Student: Which surface of the Bacillales toxin HicA does this nanobody cover?

Tutor: A helix and the strands beside it, offering both hydrophobic and charged side chains.

Student: The target sequence is MSDYQQYLNERDKLDFLVQKGYRINAVHEHLDGASVEFFHPSSKKRETLQIGTANARKYFSSLLIKQNLGIK

The starting binder is EVQLVESGGGLVQPGGSLRLSCAASGGTSSIRIMGWFRQAPGKEREFVAAIDGRYGTTAYADSVKGRFTISADNSKNTAYLQMNSLKPEDTAVYYCAKVYLFGSYDWGQGTLVTVSS

Modelled complex:
């Protein structure tokens, strides 16, 4: 799987959780990527995504900024 | 406890420039997002710019895009706001913030920027 295809897959997973109403609850950085924990405020469910590509890490960083500052 | 100290405010003519600084000290470093907000007299505090210091990701309010640039120096725990092409409507008290998950903030005391002839 190419880096670009991995990025698209990771981006799609991030988008899916955001669209379902999840918020980023914690980020754990590793040498080979990041573990991004999502929390749904209504259902109290948690989901964790493993994000390995540099572009997807920049992408979830932009989601985190928008989430915490209330920007749509 | 995190302490945030803004500097660089002042009086400037329209079309001029100012650079604001926000030095952070103390507290934990688990959150890496820093931002600038402003409040003009009689108005609500509004978002201006934010940066994720780890990845360099930025966001700007539409009213300042192309004129303002946010940056960070992680070695100094400092965020900067370069404000160019200043307009009278940019007159406000500018607040630095450290932004945490779930929408909580630590705020600085504010620095006044006045844009007037």
């Amino acid at each position: 799987m190419s880096d670009y295809q991995q990025y698209l897959n990771e981006r799609d997973k991030l988008d899916f959780l955001v669209q379902k109403g999840y918020r980023i609850n914690a980020v754990h950085e590793h040498l080979d990527g990041a573990s991004v924990e999502f929390f749904h405020p209504s259902s109290k469910k948690r989901e964790t995504l493993q994000i390995g590509t540099a572009n997807a890490r920049k992408y979830f960083s932009s989601l985190l900024i928008k989430q915490n500052l209330g920007i749509k | 406890e995190v302490q945030l100290v803004e500097s660089g405010g002042g009086l400037v003519q329209p079309g001029g420039s100012l650079r604001l600084s926000c030095a952070a000290s103390g507290g934990t470093s688990s959150i890496r997002i820093m931002g600038w907000f402003r409040q003009a007299p009689g108005k609500e505090r509004e978002f201006v710019a934010a940066i994720d210091g780890r990845y360099g990701t930025t966001a700007y309010a539409d009213s300042v895009k192309g004129r303002f640039t946010i940056s960070a120096d992680n070695s100094k725990n400092t965020a900067y706001l370069q404000m160019n092409s200043l307009k009278p409507e940019d007159t406000a008290v500018y607040y630095c913030a450290k932004v945490y998950l779930f929408g909580s903030y630590d705020w600085g005391q504010g620095t006044l920027v006045t844009v007037s002839s």

Tutor: Numbering runs sequentially along each chain, without an antibody scheme. All structures and outcomes here are computed predictions, and real binding may differ.

Student: Binder D52, in CDR2, hydrogen-bonds to target S61. What happens to binding with D52Y?

Tutor: It likely goes up, making this the best design so far. Tyrosine hydrogen-bonds to target E29 and packs against S61 and L64, while binder Y55 loses its E29 bond and S61 contact. The ring probably bridges strand and helix better than a short acid.

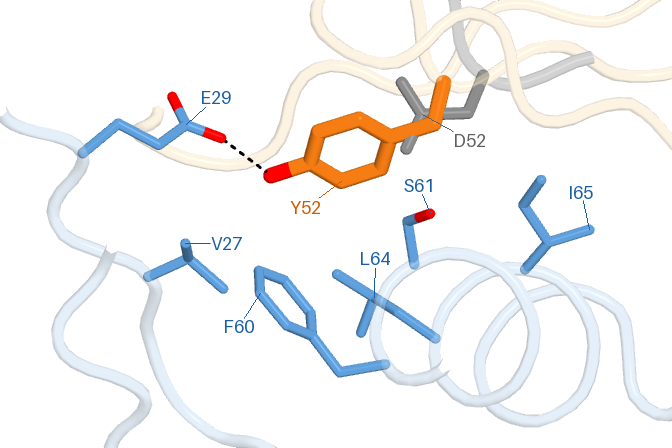
D52Y near target E29, S61 and L64, with the old side chain gray, the new orange and target residues blue. Dashes in these pictures mark polar contacts in a single prediction; a bond that most other predictions lack is treated as absent in the text.

Student: Binder L101, in CDR3, rests against target N25. I only have budget for improvements. Does L101V qualify?

Tutor: It doesn't; predicted binding is about flat, so leucine stays. Valine still reaches N25, suggesting that a smaller hydrophobic residue suffices.

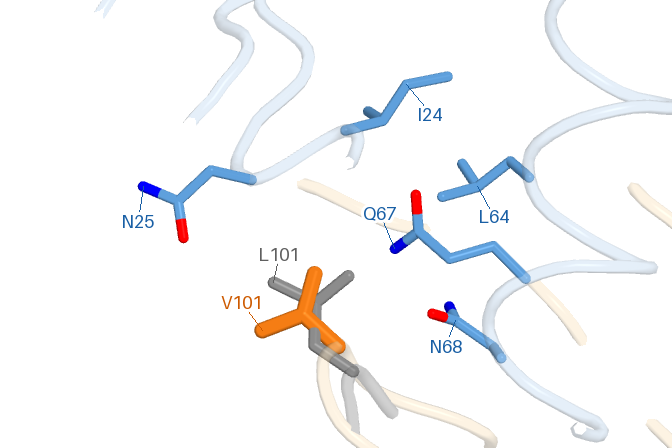
L101V near target N25 and L64.

Student: Binder Y100, in CDR3, only grazes target N68. Verdict on Y100N?

Tutor: Predicted to be detrimental. Asparagine makes no lasting contact, and binder V99 loses target L69, despite new hydrogen bonds elsewhere. The ring may support the loop's shape.

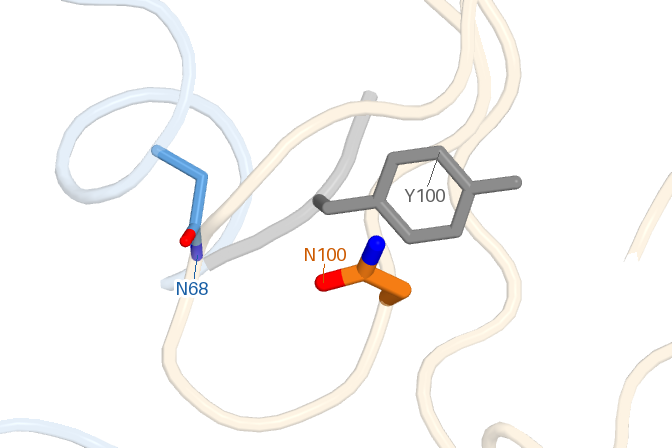
Y100N beside target N68.

Student: Binder Y52 contacts target E29, S61 and L64. Does Y52R reduce the binder's hold?

Tutor: Yes, the predicted hold is greatly reduced. Arginine forms a salt bridge with E29 and contacts the helix, but binder R32 loses its own E29 bridge and binder T57 its hydrogen bond to S61. Perhaps too many positive charges compete for one glutamate.

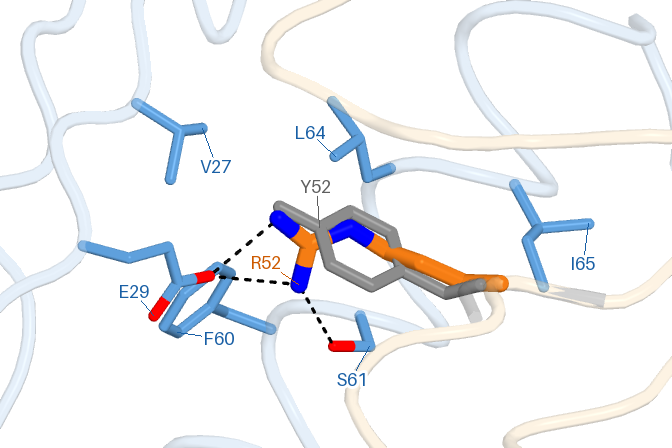
Y52R near target E29, S61, L64 and I65.

Student: Binder A59, in CDR2, brushes target I65 and I71. Does A59D hurt binding?

Tutor: Yes, badly, in the prediction, despite a new salt bridge to target K66. A carboxylate beside hydrophobic residues may cost more in lost hydration than the bridge repays.

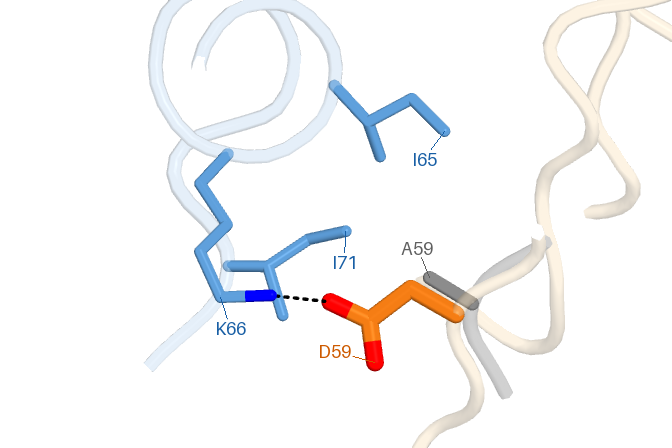
A59D near target I65, K66 and I71.

Student: Binder I33, in CDR1, packs against target L64, I65 and N68. Binder Y55, in CDR2, touches target E29, R57 and F60 and has a backbone hydrogen bond to K58. Where does I33K with Y55K stand?

Tutor: Far behind the best design so far, with no reliable binding pose predicted. Lysine plausibly suits neither the hydrophobic patch nor the positive R57 and K58, but the two effects can't be separated.

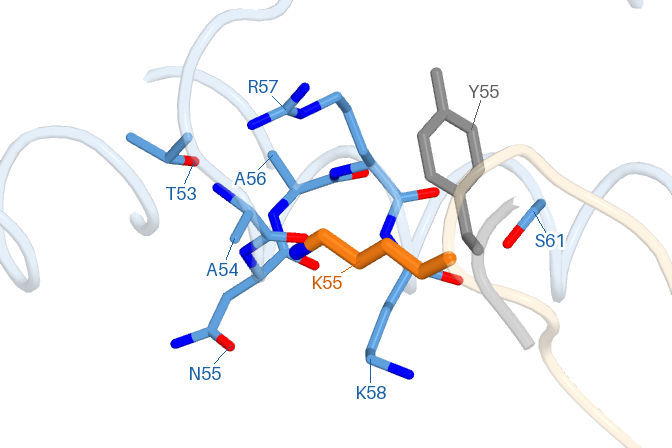
Y55K near target R57, K58 and S61, with the variant laid onto the earlier design's pose.

Student: In CDR3, binder V99 lies against target N68 and L69, and binder L101 against N25. What happens with V99F plus L101I?

Tutor: Binding likely goes up, and both mutations carry forward. They keep the same partners, while binder R54 gains a hydrogen bond to the backbone of target H30 and some packing elsewhere is lost. The pair may fit more snugly, though neither earns the credit alone.

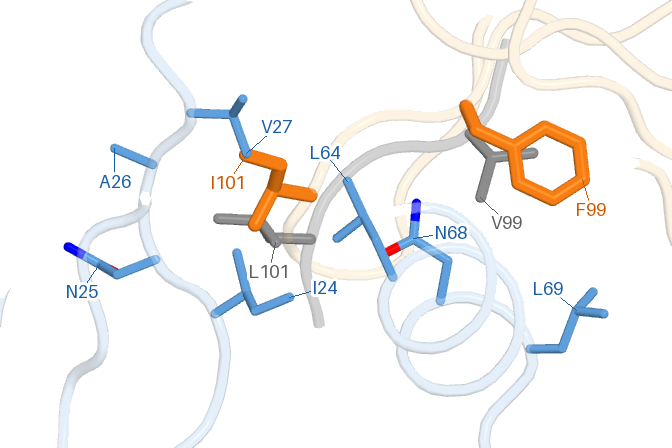
V99F and L101I near target N25, N68 and L69.

Student: Binder S104, in CDR3, has no stable target contact. Does S104R earn a place in my budget?

Tutor: It doesn't; predicted binding goes down. Arginine finds no partner either, so the contacts don't explain the drop.

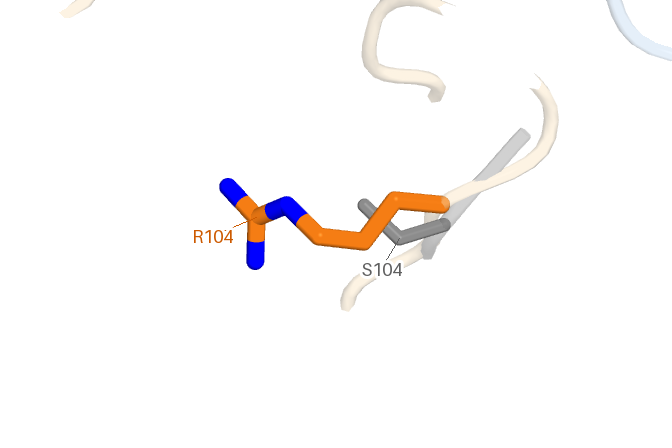
S104R, with no target residue near enough to draw.

Student: Binder F99 covers target N68 and L69. Verdict on F99L?

Tutor: Predicted to be about neutral, so phenylalanine stays. Leucine covers the same residues, suggesting that an aromatic ring is optional here.

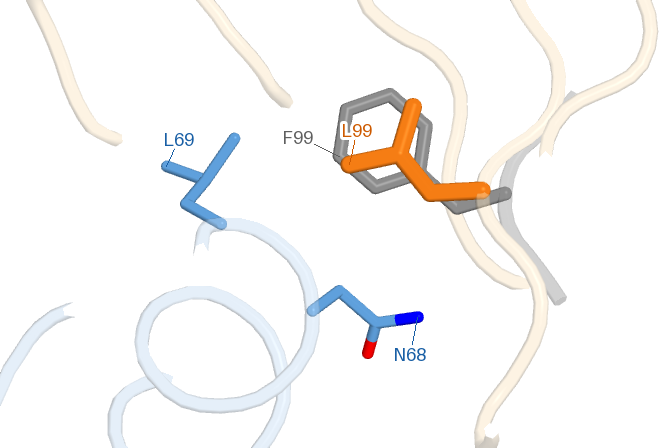
F99L beside target N68 and L69.

Student: Binder Y52 still links target E29 with S61 and L64. Does Y52M loosen the hold?

Tutor: Yes, the modelled hold is much weaker. Methionine keeps only S61, and binder R32, R54 and Y55 each lose a polar contact, although Y55 gains one to E29. Set against aspartate, arginine and methionine, tyrosine seems to benefit from combining a rigid ring with a hydroxyl.

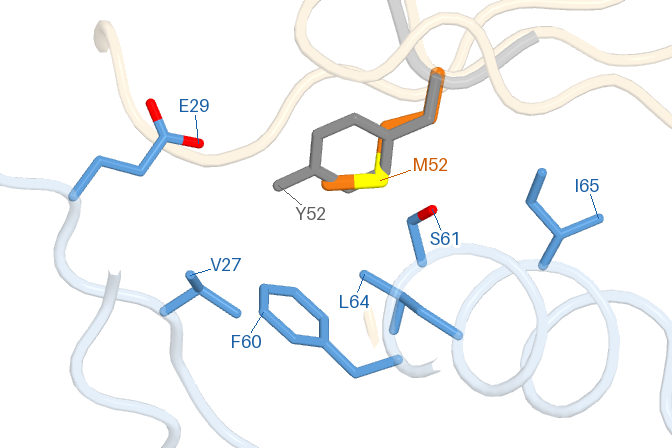
Y52M near target E29, S61 and L64.

Student: Binder I33 sits against target L64 and I65, and Y52 has those same contacts with E29, S61 and L64. Does I33T with Y52L hurt?

Tutor: Yes, predicted binding suffers greatly, and no dependable pose emerges. Threonine offers less hydrophobic surface and leucine cannot hydrogen-bond to E29 through its side chain; either could be responsible.

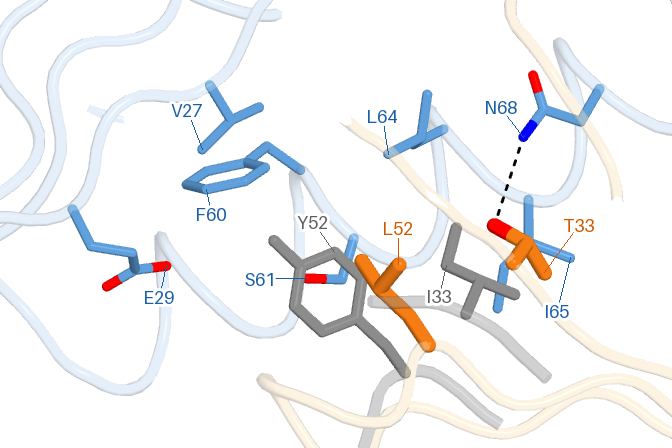
I33T and Y52L near target E29, S61, L64 and I65.

Student: Binder T57, in CDR2, hydrogen-bonds to target S61 and nestles against it and S62. Where does T57L stand?

Tutor: Far behind in the predictions, with its placement uncertain. Leucine lacks the hydroxyl and is probably too bulky against these serines.

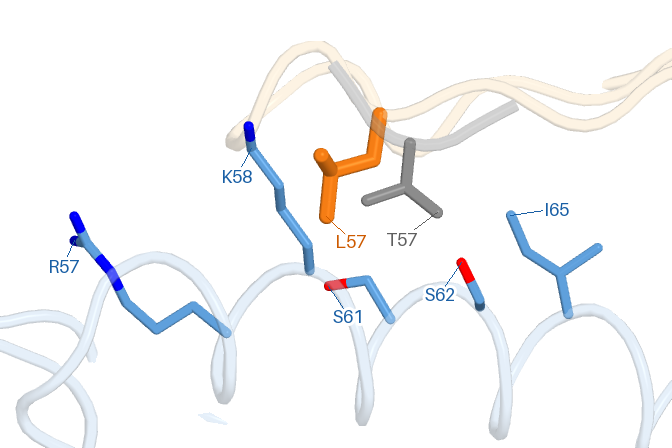
T57L near target S61, S62 and I65.

Student: Binder A59 now only skims target I65. What happens with A59P?

Tutor: Binding likely falls sharply, and the model cannot settle on a pose. Proline may distort the binder's strand. With aspartate also faring poorly, this position appears to favor a small, uncharged residue with an ordinary backbone.

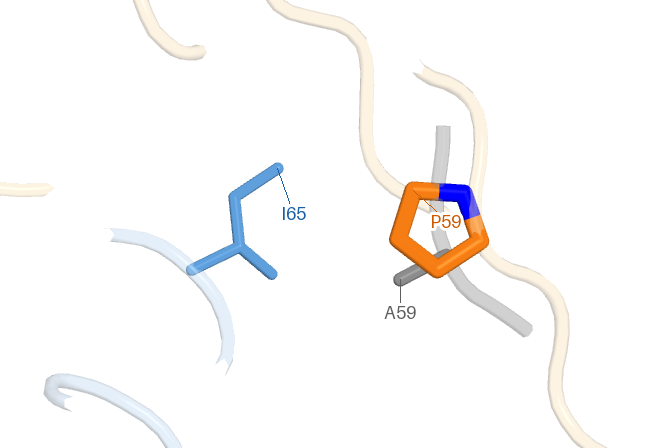
A59P beside target I65.

Student: Binder G56, in CDR2, lightly touches target K58. Does G56D qualify as an improvement?

Tutor: It doesn't; expected binding is roughly flat, so glycine stays. A backbone hydrogen bond to K58 appears, but no salt bridge, so the added charge may contribute little.

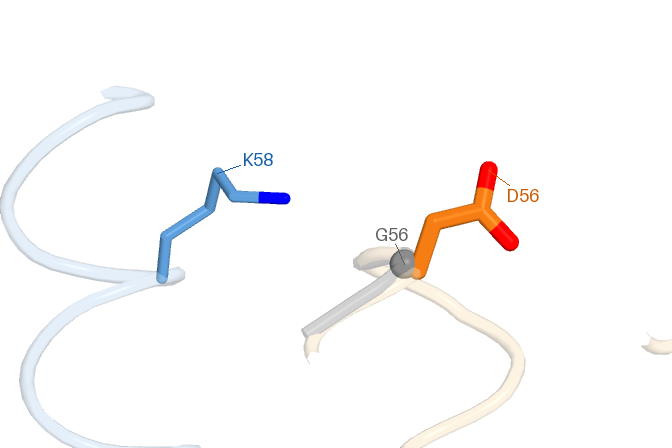
G56D beside target K58.

Student: Binder F102, in CDR3, leans on target R23. Verdict on F102G?

Tutor: Predicted to be beneficial, giving a new best design so far. Glycine makes no persistent contact, so contacts don't explain the gain. It might let the loop settle more comfortably.

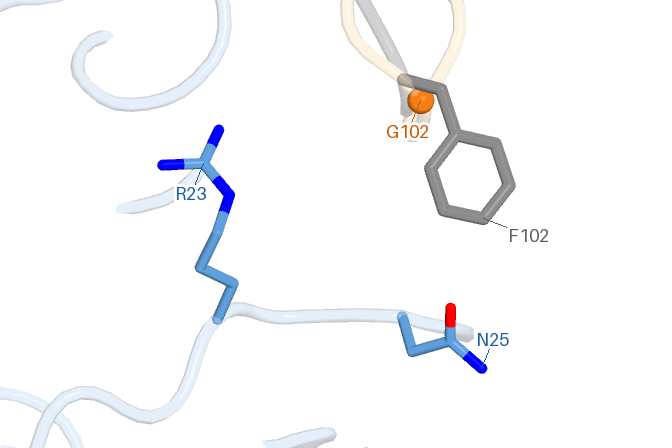
F102G near target R23 and N25.

Student: Binder Y55 packs against target R57 and F60, with a backbone hydrogen bond to K58. Does Y55R reduce the hold?

Tutor: Yes, the predicted hold is far weaker, with no trustworthy pose. Arginine probably meets repulsion from R57 and K58 while giving up the ring's packing, consistent with the earlier lysine candidate.

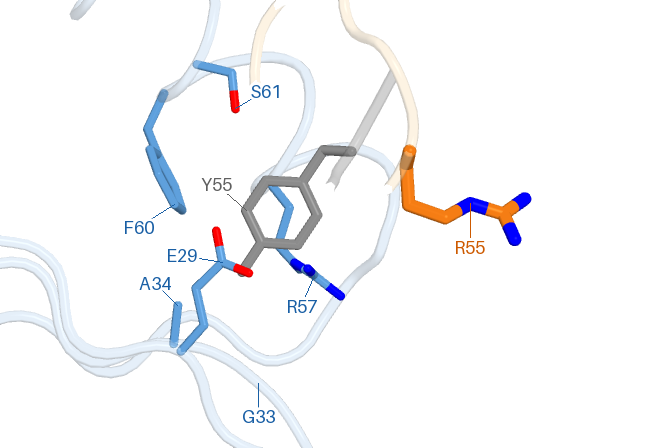
Y55R near target E29, R57 and F60.

Student: Binder R32, in CDR1, now has no consistent contact. Binder R54, in CDR2, packs and forms a salt bridge with target E29, and hydrogen-bonds to the H30 backbone. Does R32Y with R54F hurt?

Tutor: Yes, predicted binding drops steeply. Tyrosine just grazes E29, phenylalanine rests against E29 and H30 without the polar bonds, and binder T57 loses its hydrogen bond to S61. Leaving E29 without a positive partner is a plausible cause, though neither mutation is tested alone.

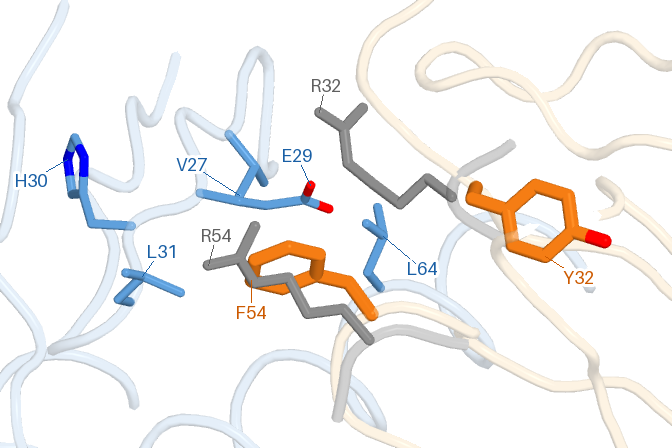
R32Y and R54F near target E29 and H30.

Student: Which candidate is best overall?

Tutor: The one carrying D52Y, V99F, L101I and F102G. It has a confidently modelled interface and is predicted to bind far better than the start.

Its sequence is EVQLVESGGGLVQPGGSLRLSCAASGGTSSIRIMGWFRQAPGKEREFVAAIYGRYGTTAYADSVKGRFTISADNSKNTAYLQMNSLKPEDTAVYYCAKFYIGGSYDWGQGTLVTVSS

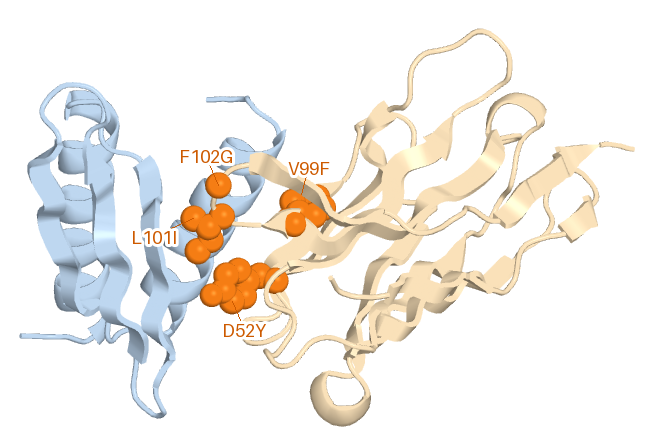
The final complex, with the target pale blue, the binder pale orange and the side chains that differ from the start as orange spheres.

Student: What does this target want from a binder?

Tutor: The predictions favor hydrophobic cover along its helix: binder I33 against target L64 and I65, and framework F37 and F47 with phenylalanine or leucine at 99 against target L69. An aliphatic residue at binder 101 covers target N25, A26 and L64, while binder Y100 and Y105 hydrogen-bond to target N68.

In CDR2, they favor Y52 bridging target E29 and S61, R54 pairing with E29, the Y55 ring against target R57 and F60, and small, polar T57 bonding to S61. In CDR3, glycine does better than phenylalanine at 102.

They disfavor arginine at binder 52, 55 or 104, methionine at 52, leucine at 57, aspartate or proline at 59, and asparagine at 100. Even a new salt bridge can accompany weaker predicted binding, so judge each side chain by how it fits its surroundings.